The starting design was a nanobody (VHH) directed against a bacterial ASCH domain-containing protein.

Target: MSFSITTEQIKSGTKDVTRRSGWIFLKPGDLIRPVLKAMGLRPGEKIQALRAPIRIVAVRREPLRAMLDDLDYGYDEVRREGYEGHAQYGHPDAWVRMFCASHKGATPDSLITRIEFEYTDIED

Starting design: EVQLVESGGGLVQPGGSLRLSCAASGRTSGVIGMGWYRQAPGKGRELVAGIDRSGGNIGYADSVKGRFTISRDNAKNTLYLQMNSLRPEDTAVYYCAFTYGSSSSPAYVLEEYWGQGTLVTVSS

Numbering ran sequentially along each chain rather than by an antibody scheme. The binder's CDR3 lay along the target's Leu31–Arg33 segment and reached Trp23, Ala38 and Met39. CDR2 touched target Phe25, while framework residues met target Ser21, Gly22, Ile24 and the loop around Lys104. All structures and binding outcomes were computed, not measured. Each round modified the working design, the best binder so far.

Round 1 introduced S105G in CDR3, where serine grazed target Arg33 and Asp124. The replacement was predicted to benefit binding and was kept. Glycine barely reached Asp124, but binder Ser104 now packed against Arg33, suggesting that a more flexible backbone let the loop settle.

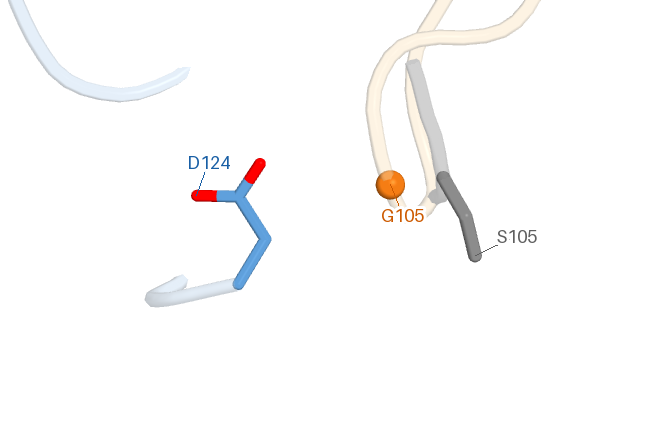
S105G near target Asp124, with the old side chain in gray, the new in orange and target residues in blue. Only one of the repeated predictions is pictured each time, with dashes for its possible hydrogen bonds; the text goes by what most predictions agree on, which may be fewer bonds.

Round 2 tested L110F. The CDR3 leucine packed against target Trp23 and Ile32 and formed a backbone hydrogen bond with Met1. The modelled grip loosened greatly. Phenylalanine reached target Leu26, but the Met1 bond disappeared, as did binder Glu111's packing on target Met39. The ring probably displaced the loop.

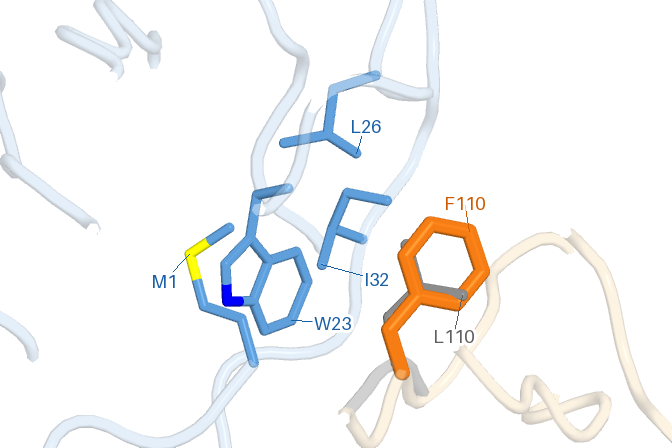
L110F with target Met1, Trp23, Leu26 and Ile32.

Round 3 combined S104G/Y108F in CDR3. Ser104 hydrogen-bonded to target Arg33, and Tyr108 paired its backbone with target Leu31 and Arg33. The predicted outcome was a large loss. No reliable binding arrangement emerged, and the effects of removing the two hydroxyls could not be separated.

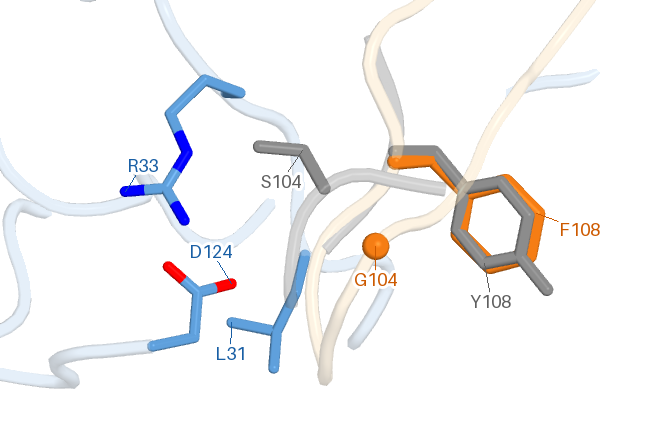
S104G/Y108F with target Leu31, Arg33 and Asp124.

Round 4 made P106S, replacing a CDR3 proline that rested on target Ile122. This was computed to be beneficial and was carried forward. Serine hydrogen-bonded to target Asp124 through both backbone and side chain, and binder Glu1 gained a bond to target Gly40. Proline lacks an amide hydrogen, so supplying one plausibly helped.

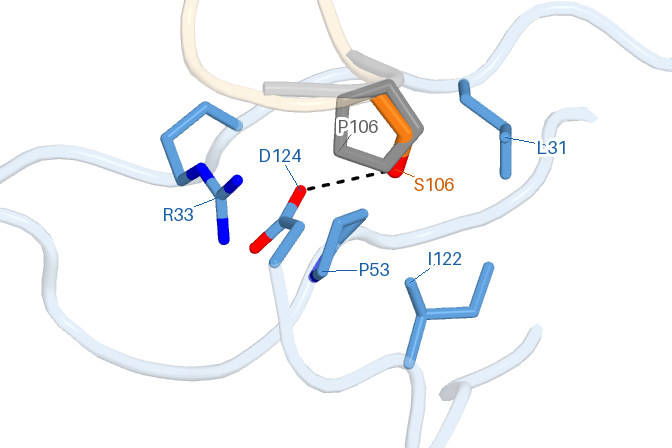
P106S with target Arg33, Ile122 and Asp124.

Round 5 paired L110Q/E111N. Leu110 contacted target Met1, Trp23 and Ile32, while Glu111 hydrogen-bonded to target Ser2 and packed on Ala38 and Met39. The predicted grip weakened sharply. The variant could not be placed with confidence, leaving no contacts to explain why.

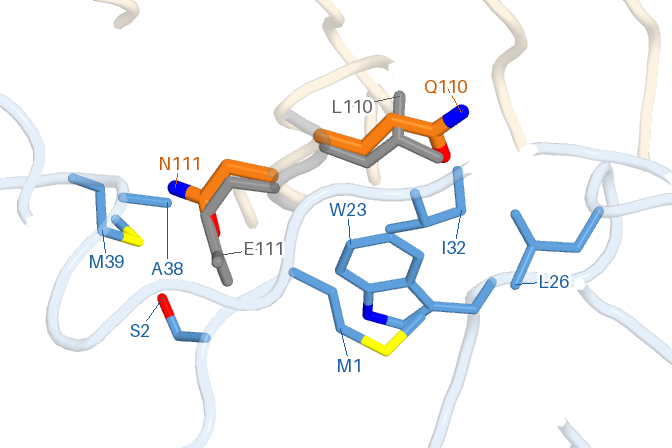
L110Q/E111N with target Met1, Trp23, Ala38 and Met39.

Round 6 restored serine with G105S, where glycine only brushed target Arg33 and Asp124. Against the working design, the computed result was a heavy loss. Serine gained a hydrogen bond to Asp124, but binder Ser104 lost its bonds to Arg33, and binder Glu1 its bond to target Gly40. The new contact apparently came at the expense of loop geometry.

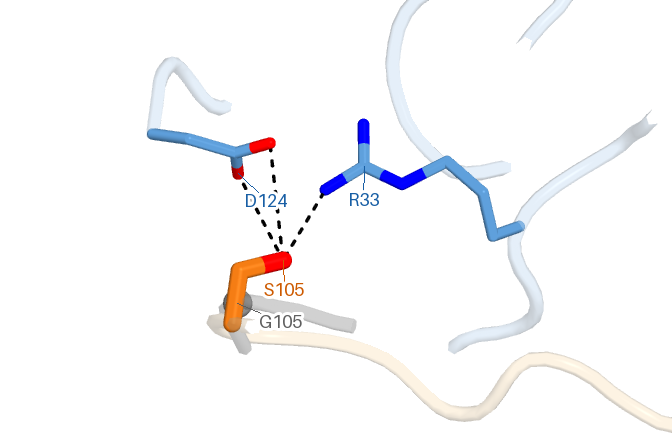
G105S with target Arg33 and Asp124.

Round 7 tried G105Y at the same lightly contacting glycine. It was predicted to be very harmful, and no dependable pose was found. Together with the serine results, this suggested that the loop needed glycine's flexibility or small size here.

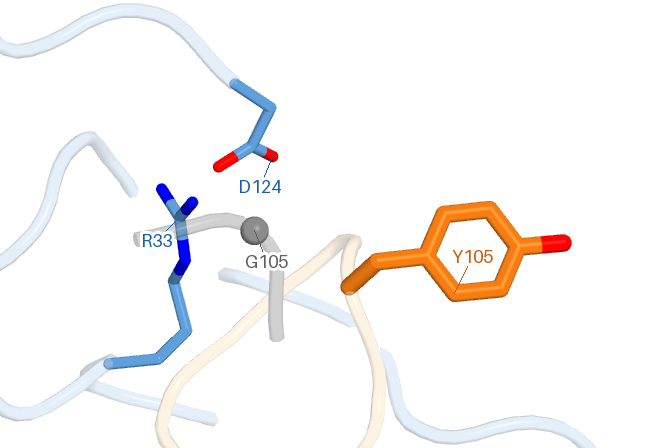
G105Y with target Arg33 and Asp124.

Round 8 combined S106V/Y108R/L110Q. Ser106 bonded to target Asp124, Tyr108 paired with the Leu31–Arg33 backbone, and Leu110 touched target Met1, Trp23 and Ile32. The modelled grip tightened, and all three were retained. Each kept its backbone bonds, and Arg108 added a salt bridge to target Asp30 and packing on Asp30 and Ile32. Gln110 still lay on Trp23 but left Ile32. The charge pairing was a plausible contributor, although no replacement was isolated.

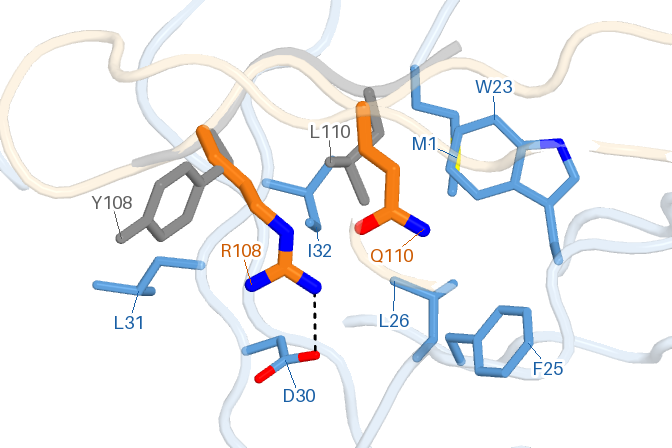
Y108R/L110Q with target Trp23, Asp30, Leu31 and Ile32.

Round 9 introduced D52R/N57T in CDR2. Asp52 packed on target Phe25, whereas Asn57 had no consistent contact. The predicted outcome was a gain, and both joined the working design. Arg52 kept the packing and hydrogen-bonded to the Phe25 backbone, despite lying near the like-charged target Lys27; Thr57 made no lasting contact. In the framework, binder Arg45 bonded to target Ser110 and Leu111, and binder Leu47 met target Arg61. Arginine's reach may have helped, but the pair was only tested together.

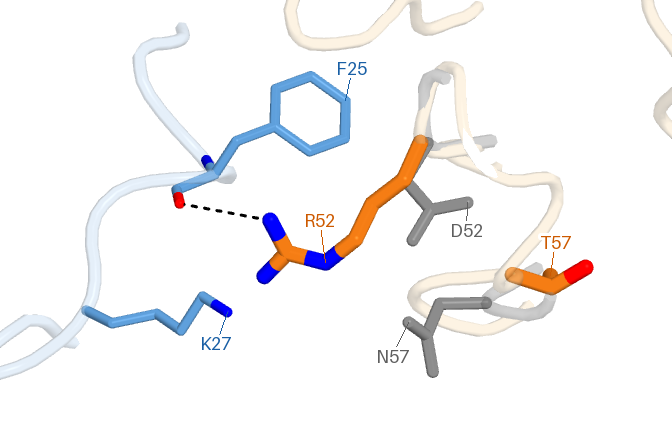
D52R/N57T with target Phe25 and Lys27.

Round 10 tested V109W, where the CDR3 valine packed against target Arg33 and Ile47. The replacement was computed to harm binding severely. Tryptophan additionally reached target Val35 and Ala49, but binder Arg45 lost its backbone bonds and binder Ile32 left target Phe25. Accommodating the large ring probably shifted the whole binder.

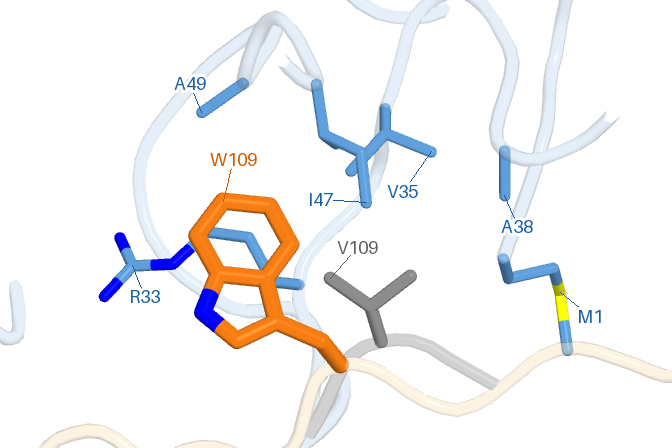
V109W with target Arg33, Val35, Ile47 and Ala49.

Round 11 made V106S. Valine packed on target Asp124 and bonded to it through its backbone. The predicted grip neither tightened nor loosened, so valine stayed. Serine traded the packing for a side-chain hydrogen bond, suggesting that the backbone bond common to both mattered most.

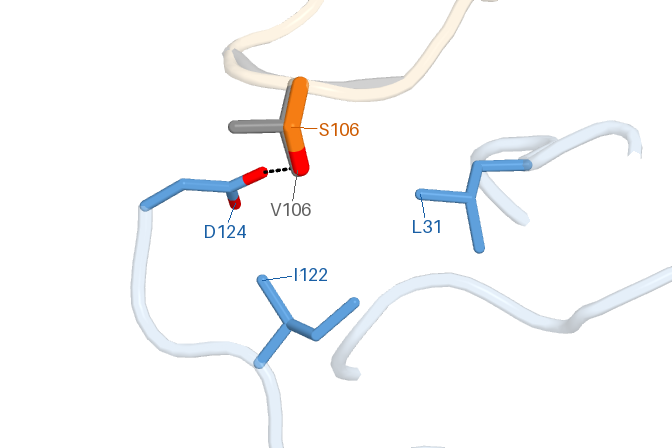
V106S with target Leu31, Ile122 and Asp124.

Round 12 examined I58T, at a CDR2 isoleucine that packed on target Phe25. The computed outcome was a loss. Threonine made no steady contact, binder Ile32 also left Phe25, and binder Leu47 left target Arg61. The smaller, polar side chain likely weakened a hydrophobic cluster around the Phe25 ring.

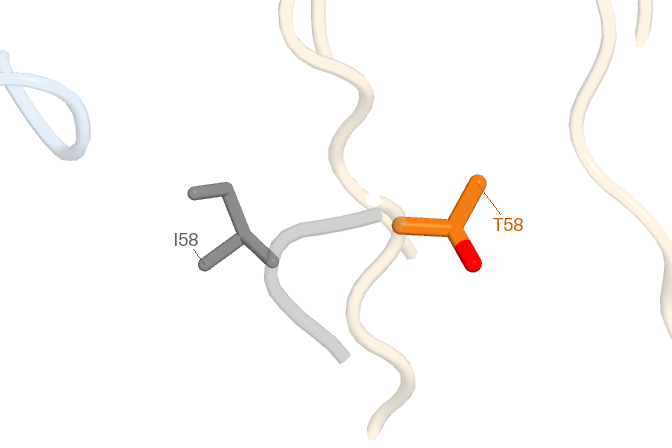
I58T, with the old binder laid onto the new pose and no target residue close enough to draw.

Round 13 combined I58V/G105E/E111Y. Ile58 contacted target Phe25, Gly105 skimmed target Arg33 and Asp124, and Glu111 lay on target Ala38 and Met39. The set was predicted to be highly detrimental and gave no credible pose. Losing the glycine was a likely factor, given earlier rounds, but was not isolated.

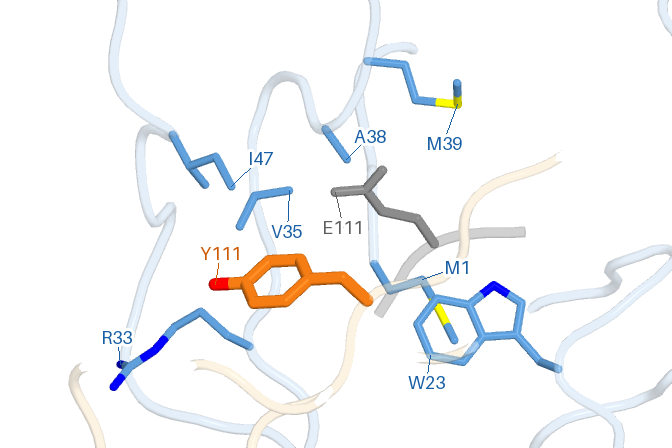
E111Y with target Trp23, Ala38 and Met39.

Round 14 tested E111N alone, where glutamate packed on target Ala38 and Met39. The modelled grip was essentially unchanged, and glutamate was retained. Asparagine hydrogen-bonded to the Ala38 backbone, perhaps offsetting the loss of Met39 packing and of binder Arg45's backbone bonds. This variant carried both Gln110 and Asn111, so their poor showing in round 5 apparently depended on the surrounding sequence.

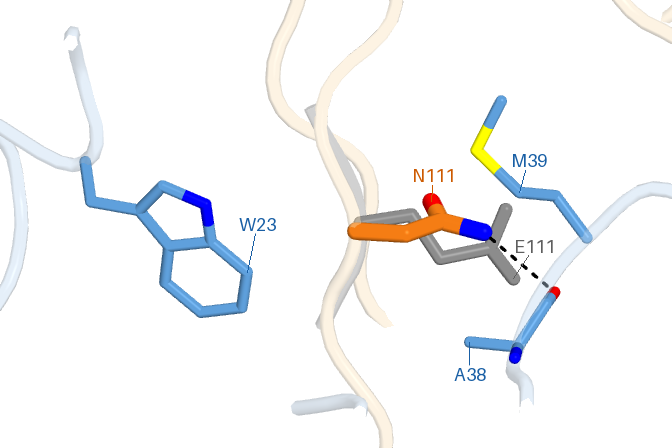
E111N with target Trp23, Ala38 and Met39.

Round 15 introduced S104G/V106I/R108P. Ser104 bonded to target Arg33 and Val106 to target Asp124, while Arg108 held target Asp30 and the Leu31–Arg33 backbone. The predicted result was a major loss. Gly104 lost steady contact, Ile106 packed on target Ile122 and Asp124 without the backbone bond, and Pro108 barely met the strand. Proline cannot donate a backbone hydrogen bond and probably disrupted the pairing, although the other replacements may have contributed.

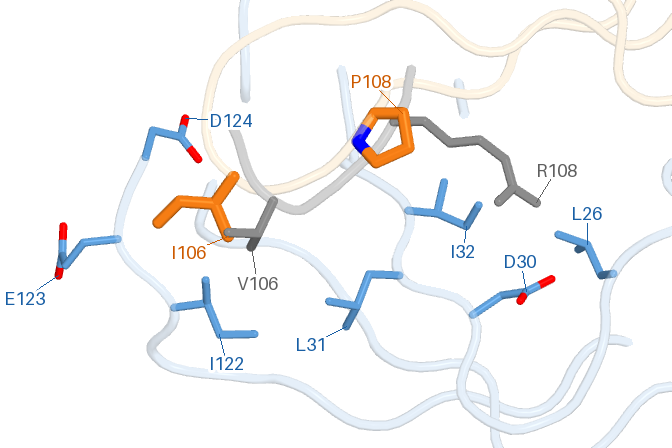
V106I/R108P with target Asp30, Leu31, Ile32 and Asp124.

Round 16 combined I58E/A107F/R108I. Ile58 touched target Phe25, CDR3 Ala107 nestled against target Leu31, Ile32 and Pro53, and Arg108 formed the salt bridge to target Asp30. The computed effect on binding was strongly harmful, with no trustworthy pose. Charge beside Phe25, crowding at binder position 107 and the missing salt bridge were all possible causes.

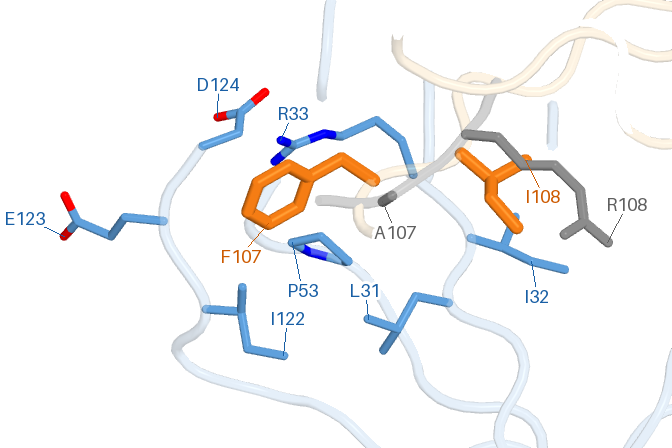
A107F/R108I with target Leu31, Ile32, Arg33 and Pro53.

Round 17 tested A107I, at the alanine facing target Leu31, Ile32 and Pro53. The predicted grip loosened markedly. Isoleucine reached target Arg33 and Asp124 but left target Ile32, and binder Ser104 lost its hydrogen bonds to Arg33. The site seemed too tight for a branched side chain.

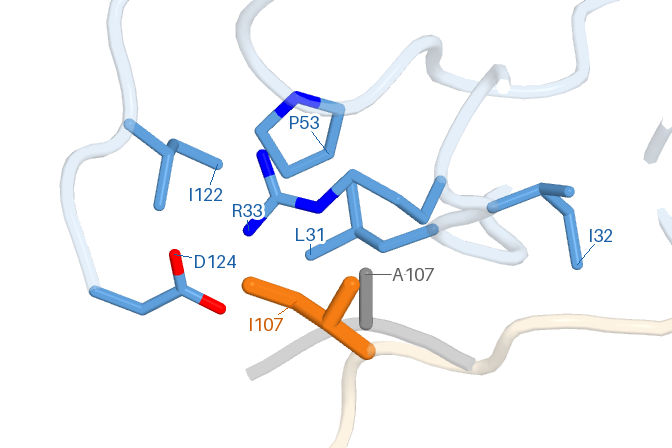
A107I with target Leu31, Ile32, Arg33, Pro53 and Asp124.

The best design overall came from round 9 and carried D52R/N57T/S105G/P106V/Y108R/L110Q. It had a confidently modelled interface and was predicted to bind far better than the start.

Final design: EVQLVESGGGLVQPGGSLRLSCAASGRTSGVIGMGWYRQAPGKGRELVAGIRRSGGTIGYADSVKGRFTISRDNAKNTLYLQMNSLRPEDTAVYYCAFTYGSSSGVARVQEEYWGQGTLVTVSS

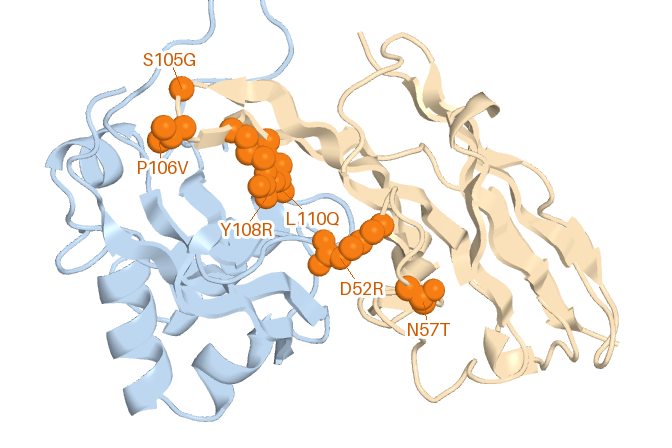
The final complex, with the target in pale blue, the binder in pale orange and side chains differing from the start as orange spheres.

The predictions favored a CDR3 held to the target's Leu31–Arg33 strand by backbone pairing at binder position 108, where arginine could also reach target Asp30. Around it, the preferred binder had Ser104 bonded to target Arg33, glycine at 105, valine or serine at 106 with a backbone bond to target Asp124, and compact side chains at 107 and 109. Binder Gln110 preserved the backbone bond to target Met1, and position 111 accepted glutamate or asparagine. At target Phe25, the models favored hydrophobic Ile58 from the binder, alongside Arg52, which arrived together with Thr57. They disfavored side chains at binder position 105, bulky residues at 107 and 109, phenylalanine at 110, threonine at 58 and proline where a backbone hydrogen bond was needed. Extra local contacts repeatedly failed to compensate for hydrogen bonds lost elsewhere.